Recognition of a Massilia MJ1316 domain protein by an antibody Fv

Target, an MJ1316 RNA cyclic group end recognition domain-containing protein from unclassified Massilia: MTPIHEVVNRIVWDVDFGNAEFVIGYYDRVFKRVVRVSFERIRIERGQHFGFDLIGSDGEARMVPYHRVREVIRNGQLVWSRPTPD

Starting antibody Fv: VH: QVQLQESGPGLVKPSETLSVTCTVSGGSSIASIPKLGWIRQPPGKGLEWIGSIQANGITSYNPSLKSRVTISVDTSKNQFSLKLSSVTAADTAVYYCARRADGEDDGDYYYADSGGFHWGQGTLVTVSS VL: DIQMTQSPSTLSASVGDSVTITCRASQSINSFLAWYQQKPGKAPKLLIYKASSLESGVPSRFSGSGSGTEFTLTISSLQPDDFATYYCQQSMTNTLTFGQGTKLEIK

A model of the two together, with the target as the first chain:
């Protein structure tokens, strides 16, 4: 299984793979389900190895740990996944 | 409601750099906008995408313009800018800034994006000696 | 790049008519398509996103359909305000592309 951080790096740096619409699914503890966000709202800070920042519609960033990521969807097709724990 | 306003030079001489600035107002920070873009329209002609910048800093440029284009963001001024170098008469156009329009949540999405844009009013830039 | 082809280039119609404008993509773009209206001297206005979703504030006489490579914009019961140029735009790739436009003129 490819590590999620390698997939995210591929989205950012691989010109061909990254030239698509991406959606990231992560487990949200408040909603208690996988929620999906556009990759356009995801910011990866230099030196941040544990997760990414999610930029909300109010402009506030919050960190989502990589271990909560469950899905990567490219042009509507699932290209990476792992099971959601109970 | 978020508003976009272009400000440009009006007239640019050939071989110089065309510079247009877009100011974002109406409440939301420019940092909260997932994608910002520049599109141009030569008089009487269709729309040509120039480039885009995502909130995460990822830029994409039209391959035919890529060597001459820079898009940058100044969050402290709530502005983003287009620079197009080495211009010719072919670069005469109305220049539009644009922002990603919000999408509709459908129960599985928390921050859905539409794939579409809301546009500024445009500013004409003429390249002439 | 993904080429977007609109038809017809020009369409003449009367107030009250229903019209359909077609947009075809050179390869599948799933439902990643937007429709814009542009009046002379004005910026394009978003009408439809994700092929069929109506943008807030757009009258319900506008509708979009399609997926894959073929898409339509339908305007029922044309009003005088609807005579404009219409553009489609794909958003599947980061290199965005527009159709050439369809001018809707009053008969």
């Amino acid at each position: 299984m490819t590590p999620i951080h390698e997939v995210v790096n591929r989205i950012v740096w691989d010109v061909d793979f990254g030239n698509a619409e991406f959606v990231i699914g992560y487990y949200d503890r408040v909603f208690k389900r996988v929620v999906r966000v556009s990759f356009e709202r995801i910011r990866i800070e230099r030196g941040q190895h544990f997760g990414f920042d999610l930029i909300g519609s109010d402009g506030e960033a919050r960190m989502v740990p990589y271990h909560r990521v469950r899905e990567v969807i490219r042009n509507g097709q699932l290209v990476w996944s792992r099971p959601t724990p109970d | 409601q978020v508003q976009l306003q272009e400000s440009g030079p009006g007239l640019v001489k050939p071989s110089e750099t065309l510079s247009v600035t877009c100011t974002v107002s109406g409440g939301s920070s420019i940092a909260s906008i997932p994608k910002l873009g520049w599109i141009r329209q030569p008089p009487g002609k269709g729309l040509e995408w120039i480039g885009s910048i995502q909130a995460n800093g990822i830029t994409s440029y039209n391959p035919s313009l890529k060597s001459r284009v820079t898009i940058s963001v100044d969050t402290s001024k709530n502005q983003f800018s287009l620079k197009l170098s080495s211009v010719t008469a072919a670069d005469t156009a109305v220049y539009y800034c644009a922002r990603r329009a919000d999408g509709e949540d459908d129960g599985d999405y928390y921050y859905a994006d539409s794939g579409g844009f809301h546009w500024g009013q445009g500013t004409l830039v003429t390249v002439s000696s | 790049d993904i080429q977007m082809t609109q038809s017809p280039s020009t369409l003449s119609a009367s107030v009250g008519d229903s019209v359909t404008i077609t947009c075809r993509a050179s390869q599948s773009i799933n439902s990643f398509l937007a429709w814009y209206q542009q009046k002379p001297g004005k910026a394009p206005k978003l009408l439809i996103y994700k092929a069929s979703s109506l943008e807030s504030g757009v009258p319900s006489r506008f509708s979009g359909s399609g997926s894959g490579t073929e898409f339509t914009l339908t305007i029922s019961s044309l009003q005088p305000d609807d005579f404009a140029t219409y553009y489609c735009q794909q958003s599947m790739t980061n290199t965005l592309t527009f159709g050439q436009g369809t001018k809707l003129e009053i008969k």

The site combined charged side chains, exposed backbone and a hydrophobic patch. Heavy-chain Lys35 and Arg100 formed salt bridges with Glu40 on a target helix. Heavy-chain Tyr109, Tyr110 and Tyr111, in CDR-H3, covered target Val23, Phe31, Val35, Val37 and Leu54, while the light chain met the target loops bearing Asn19, Glu21 and Asn75. Numbering is sequential along each chain. All structures and binding outcomes here were predicted by computer, and none was measured.

1. The variant with heavy-chain serine 32 to aspartate and light-chain threonine 93 to aspartate was predicted to be a far weaker binder than the starting design. Heavy-chain Ser32 had skirted target Asp58, and light-chain Thr93 had rested on target Asn19. Repulsion from Asp58 was a plausible cause, but the variant could not be placed reliably on the target.

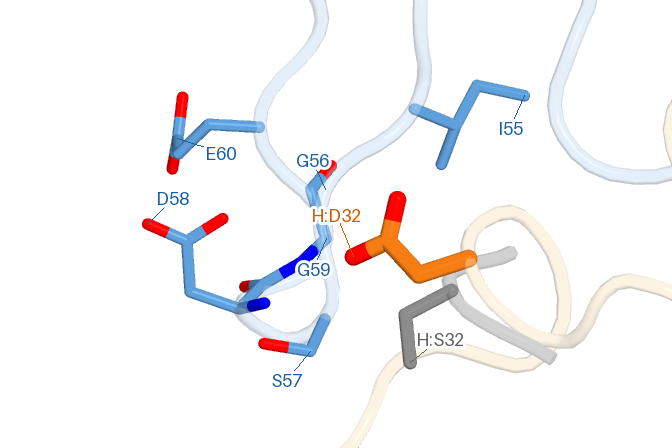
Heavy-chain serine 32 to aspartate, overlaid on the earlier pose near target Ser57 and Asp58, with the old side chain gray, the new one orange and target residues blue. In every panel, a dashed line is a polar contact in that particular model; the text counts only contacts that most of the models share.

2. Against the target, the form with heavy-chain isoleucine 58 to threonine and tyrosine 109 to phenylalanine was predicted to perform far worse than the start. Heavy-chain Ile58 had grazed target Phe39, while Tyr109 had lain against target Val23 and Arg36. Phenylalanine keeps the ring but lacks the hydroxyl; with no dependable model, the contacts did not explain so large a loss.

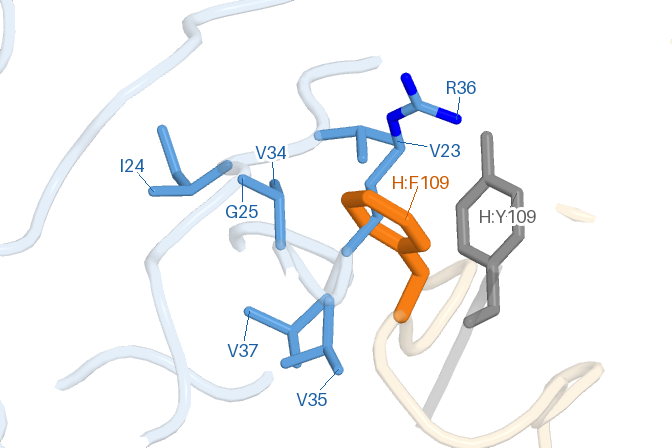
Heavy-chain tyrosine 109 to phenylalanine, overlaid near target Val23 and Arg36.

3. As a result of heavy-chain asparagine 56 to tryptophan, arginine 100 to histidine and tyrosine 111 to leucine, with light-chain asparagine 94 to phenylalanine, predicted affinity fell sharply. No convincing complex emerged. The asparagines had hydrogen-bonded to the target backbone at Ile42 and Gly18, which bulky rings probably could not reproduce. Histidine, usually neutral, was also an unlikely substitute in the salt bridge to target Glu40.

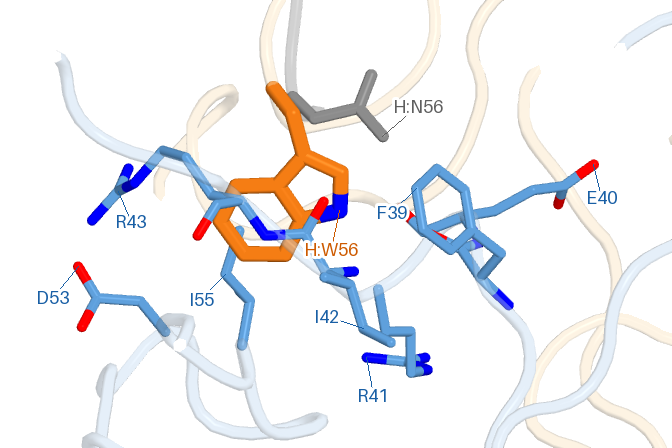
Heavy-chain asparagine 56 to tryptophan, overlaid near target Ile42 and Arg43.

4. Heavy-chain glutamine 54 to tyrosine, glutamate 104 to proline and aspartate 113 to glutamate, with light-chain phenylalanine 32 to tyrosine, were predicted to reduce affinity greatly relative to the start. Heavy-chain Gln54 had touched target Glu40, and Asp113 had hydrogen-bonded to target Ser38 near that same acid. Crowding there, or a loop constrained by proline, may have contributed, but the new contacts were uncertain.

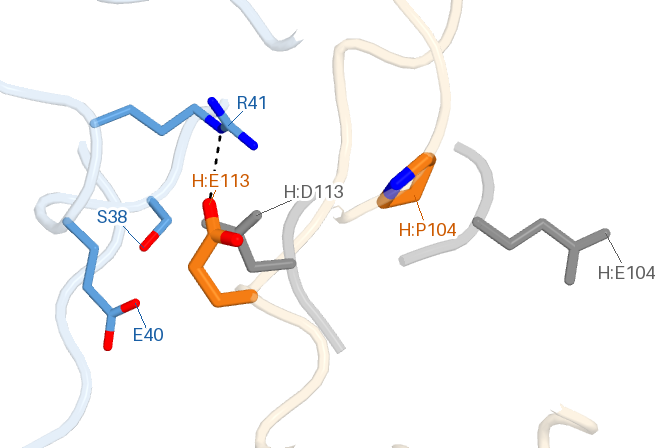
Heavy-chain aspartate 113 to glutamate and glutamate 104 to proline, with target Ser38, Glu40 and Arg41.

5. The variant with heavy-chain alanine 55 to glycine, arginine 100 to tyrosine and tyrosine 109 to glycine, plus light-chain asparagine 94 to serine, was a much weaker predicted binder than the start. It gave up a positive partner for target Glu40 and the ring against target Val23, and shortened the side chain beside target Asn19. Any of these could have left its binding position so poorly defined.

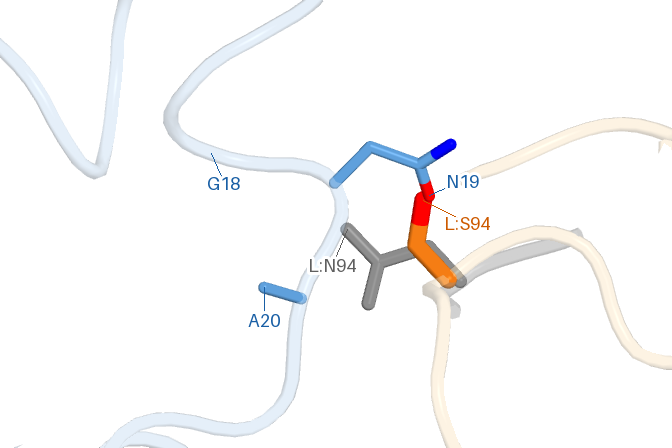
Light-chain asparagine 94 to serine, overlaid near target Gly18 and Asn19.

6. The form with heavy-chain aspartate 108 to asparagine and light-chain phenylalanine 32 to tyrosine was predicted to perform better than the start, and became the best design so far. The tyrosine retained contact with target Glu21 and Asn75 and added a hydrogen bond to the Gly76 backbone. Heavy-chain residue 108 lost its salt bridge and backbone bond to target Arg36, while heavy-chain Asn56 gained a backbone bond to target Glu40. The gains apparently outweighed the losses, though neither mutation could be credited alone.

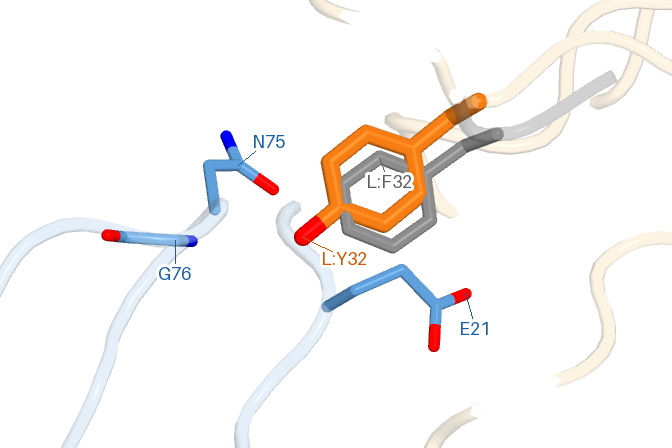
Light-chain phenylalanine 32 to tyrosine, with target Glu21, Asn75 and Gly76.

7. With heavy-chain asparagine 56 to phenylalanine, isoleucine 58 to leucine, glycine 107 to leucine and tyrosine 109 to aspartate, much of design 6's predicted affinity was lost. Heavy-chain Asn56 had hydrogen-bonded to the backbone of target Phe39 and Ile42, which a phenyl ring cannot do. That was a likely contributor, although no trustworthy structure was obtained.

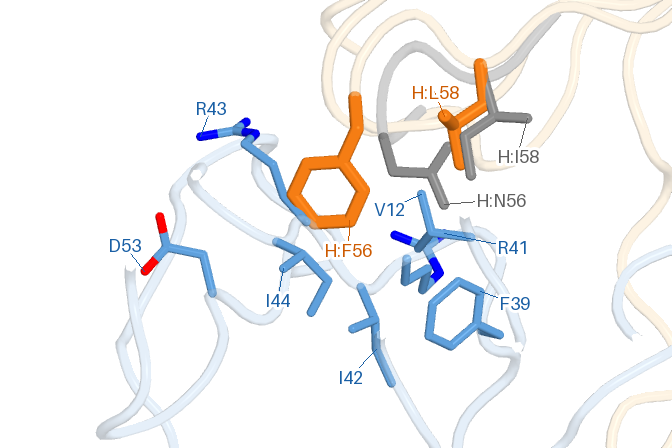
Heavy-chain asparagine 56 to phenylalanine and isoleucine 58 to leucine, overlaid near target Phe39 and Ile42.

8. Heavy-chain arginine 100 to lysine and aspartate 102 to glutamate, with light-chain tyrosine 32 to phenylalanine and methionine 92 to glutamine, were predicted to enhance affinity over design 6. All were carried forward in the best design so far. The lysine bridged target Glu21 and Glu40, as the arginine had, and also packed against Glu40; heavy-chain Tyr111 gained contact with target Leu54. Light-chain Gln92 kept the backbone bond to target Glu21, the restored phenylalanine gave up the bond to target Gly76, and the new glutamate made no lasting contact. Closer packing may have accounted for the gain.

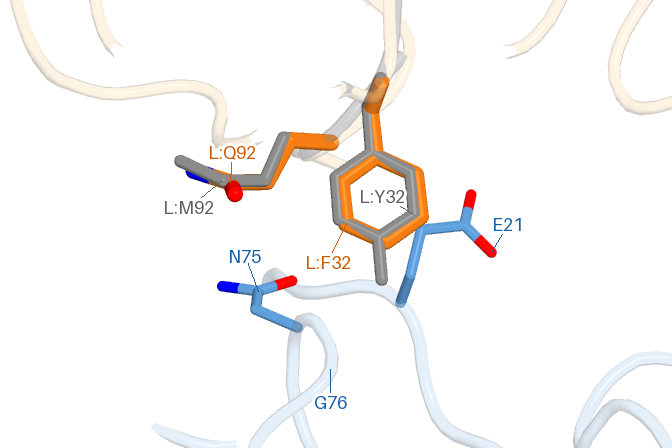
Light-chain methionine 92 to glutamine and tyrosine 32 to phenylalanine, with target Glu21, Asn75 and Gly76.

9. The variant with heavy-chain isoleucine 30 to valine, glutamine 54 to alanine and tyrosine 111 to threonine, plus light-chain glutamine 92 to phenylalanine, was modelled as a weaker binder than design 8. Heavy-chain Tyr111 had spanned target Val37, Arg41, Leu54, Gly56 and Ser57, and the small threonine held none of them. Heavy-chain Tyr109 also lost its packing. New salt bridges to target Arg33 and Arg41 seemingly did not replace this aromatic cover.

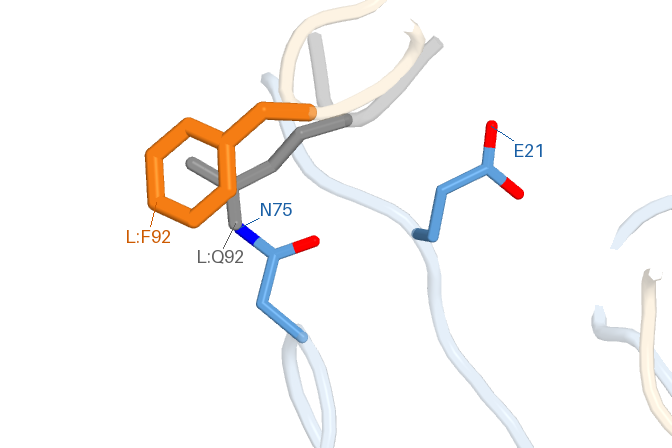
Light-chain glutamine 92 to phenylalanine, with target Glu21 and Asn75.

10. The form with heavy-chain lysine 35 to asparagine, asparagine 56 to glutamine and asparagine 108 to aspartate, plus light-chain serine 91 to lysine, was predicted to perform far worse than design 8. Heavy-chain residue 35 traded its salt bridge to target Glu40 for a hydrogen bond, and the longer Gln56 lost the bonds to the target backbone at Phe39, Glu40 and Ile42. Salt bridges appeared elsewhere, including from light-chain Lys91 to target Glu21 and Glu40, suggesting that exact geometry mattered more than added charge pairing.

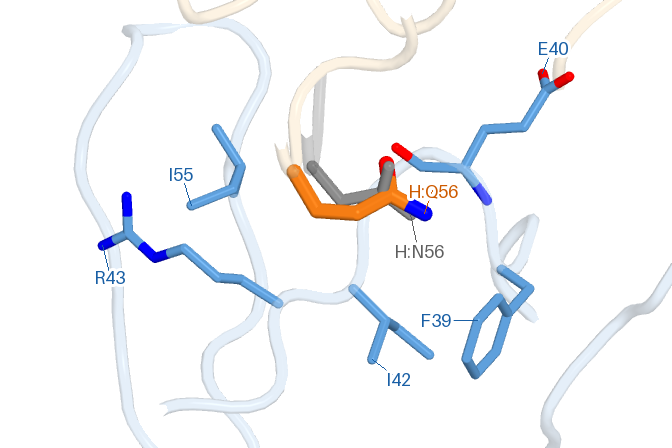
Heavy-chain asparagine 56 to glutamine, with target Phe39, Glu40 and Ile42.

11. As a result of heavy-chain serine 28 to alanine and light-chain phenylalanine 32 to tyrosine, predicted affinity dropped below that of design 8. Neither serine nor alanine engaged the target steadily. The tyrosine lay against target Glu21 and Asn75 without the Gly76 bond seen in design 6. An unpaired hydroxyl may have been costly, but the contacts gave no clear cause.

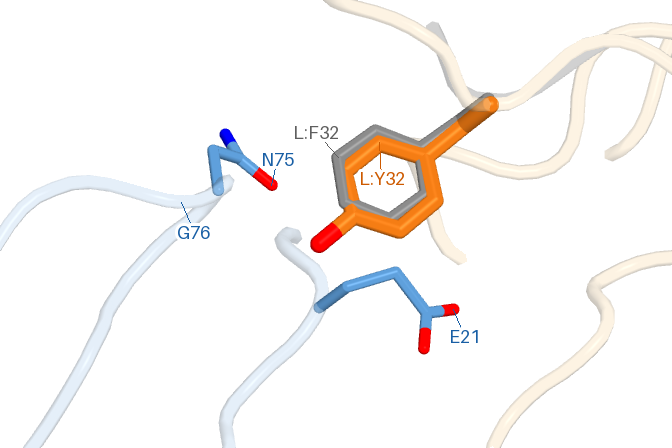
Light-chain phenylalanine 32 to tyrosine, beside target Glu21, Asn75 and Gly76.

12. Heavy-chain serine 32 to tyrosine, proline 34 to leucine, isoleucine 58 to tyrosine and tyrosine 109 to phenylalanine were predicted to reduce affinity severely compared with design 8. Replacing the serine removed a hydrogen bond to the backbone of target Ser57 and contact with Asp58, while the phenylalanine preserved packing against target Val23 and Arg36. The larger residues in CDR-H1 may have fitted poorly, especially without proline's rigidity.

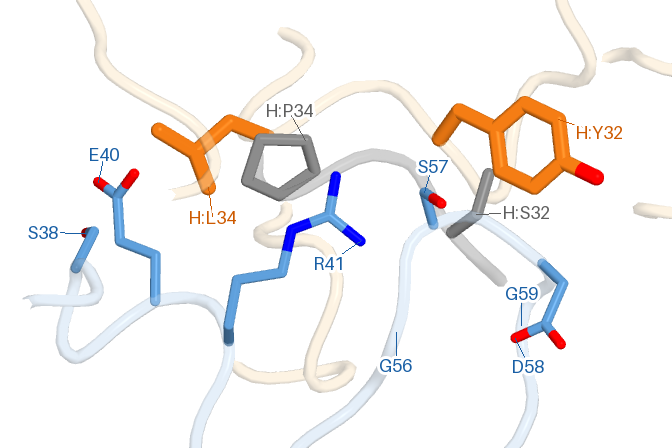
Heavy-chain serine 32 to tyrosine and proline 34 to leucine, with target Arg41, Ser57 and Asp58.

13. The variant with heavy-chain lysine 35 to isoleucine, glycine 107 to tyrosine, tyrosine 109 to phenylalanine and tyrosine 111 to asparagine was expected to bind far more weakly than design 8. Its position on the target was unresolved. Removing both a charge paired with target Glu40 and the ring covering target Val37 and Leu54 offered a reasonable explanation.

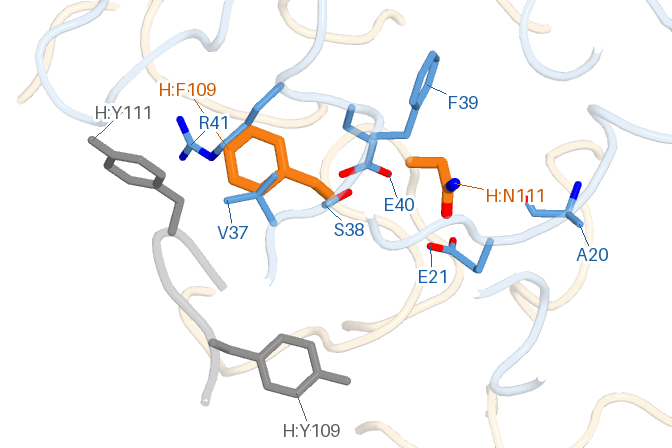
Heavy-chain tyrosine 111 to asparagine and tyrosine 109 to phenylalanine, overlaid near target Val37 and Arg41.

14. The form with heavy-chain alanine 55 to isoleucine, lysine 100 to isoleucine and tyrosine 110 to aspartate, plus light-chain serine 91 to threonine, fared far worse in prediction than design 8. No reliable arrangement was found. Isoleucine could not replace the lysine's salt bridges to target Glu21 and Glu40, and aspartate was presumably ill suited to hydrophobic target Phe31 and Val35, where the tyrosine had lain.

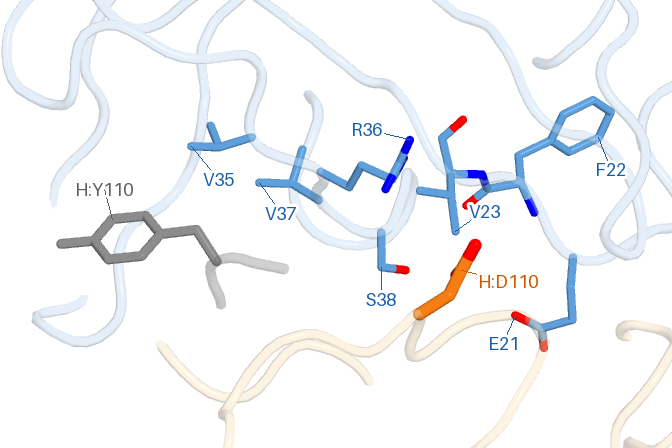
Heavy-chain tyrosine 110 to aspartate, overlaid near target Val35 and Arg36.

15. Following heavy-chain glycine 107 to alanine and asparagine 108 to glutamine, computed affinity declined from that of design 8. The backbone bonds to target Arg33 and Arg36 survived, and the glutamine even added a hydrogen bond to Arg36. The contacts therefore did not explain the decline.

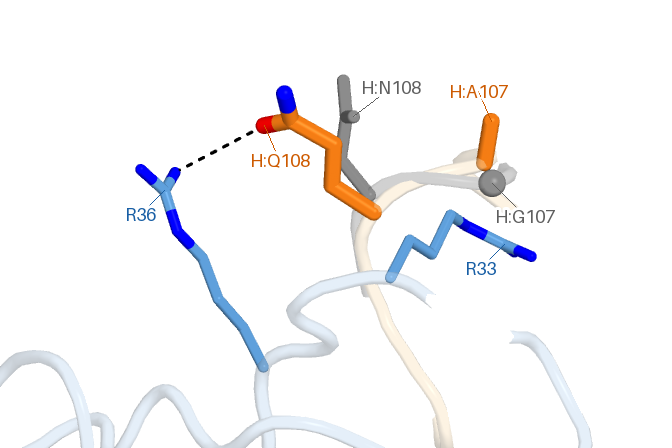
Heavy-chain asparagine 108 to glutamine and glycine 107 to alanine, with target Arg33 and Arg36.

16. Heavy-chain glutamine 54 to phenylalanine and asparagine 108 to aspartate were predicted to reduce affinity greatly compared with design 8. The glutamine had touched target Glu40, and the asparagine had paired backbones with target Arg36. A nonpolar ring beside that acid may have been unfavorable, but the complex was too uncertain to apportion the loss.

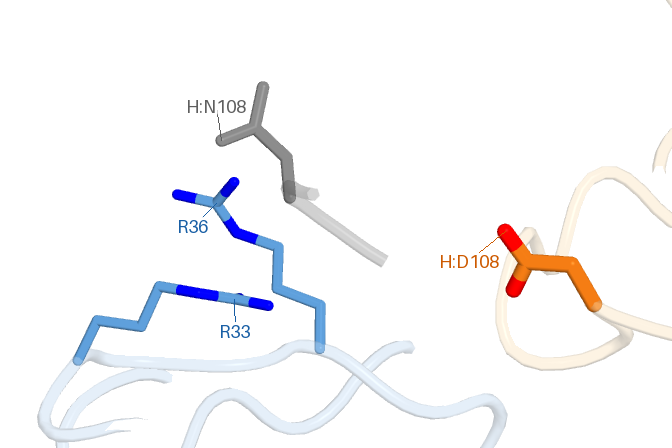
Heavy-chain asparagine 108 to aspartate, overlaid near target Arg33 and Arg36.

Design 8 was the best overall, predicted to bind far better than the start, with moderate confidence in its interface. It differed from the start by heavy-chain Lys100, Glu102 and Asn108 and light-chain Gln92.

Final sequence: VH: QVQLQESGPGLVKPSETLSVTCTVSGGSSIASIPKLGWIRQPPGKGLEWIGSIQANGITSYNPSLKSRVTISVDTSKNQFSLKLSSVTAADTAVYYCARKAEGEDDGNYYYADSGGFHWGQGTLVTVSS VL: DIQMTQSPSTLSASVGDSVTITCRASQSINSFLAWYQQKPGKAPKLLIYKASSLESGVPSRFSGSGSGTEFTLTISSLQPDDFATYYCQQSQTNTLTFGQGTKLEIK

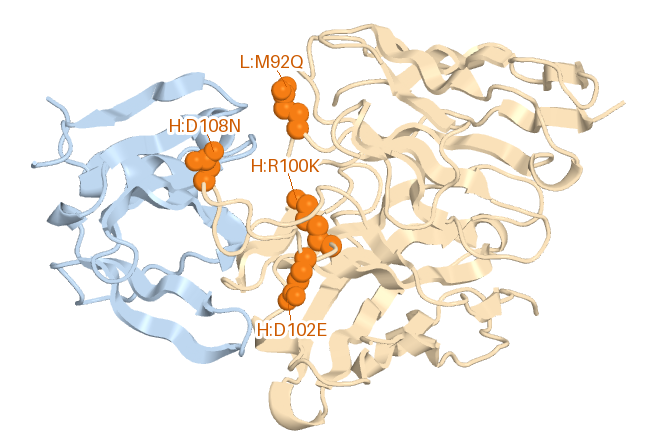
The final complex, with the target pale blue, the binder pale orange and side chains differing from the start as orange spheres.

Because mutations always came in groups, the preferences at single positions remained inferences. The predictions favored positive side chains at heavy-chain 35, facing target Glu40, and 100, facing both Glu40 and Glu21. They favored tyrosines at heavy-chain 109 to 111 over the hydrophobic patch, preceded by Gly107 and Asn108 along target Arg33 and Arg36. Short polar residues suited the exposed target backbone: heavy-chain Ser32 at Ser57, heavy-chain Asn56 at Phe39 and Ile42, and light-chain Asn94 at Gly18. An aromatic ring at light-chain 32 and a backbone bond from light-chain 92 completed the hold on target Glu21.

The predictions disfavored designs that neutralized those positive charges, stripped the CDR-H3 rings or enlarged the short hydrogen-bonding side chains, and extra salt bridges elsewhere did not make up for such losses.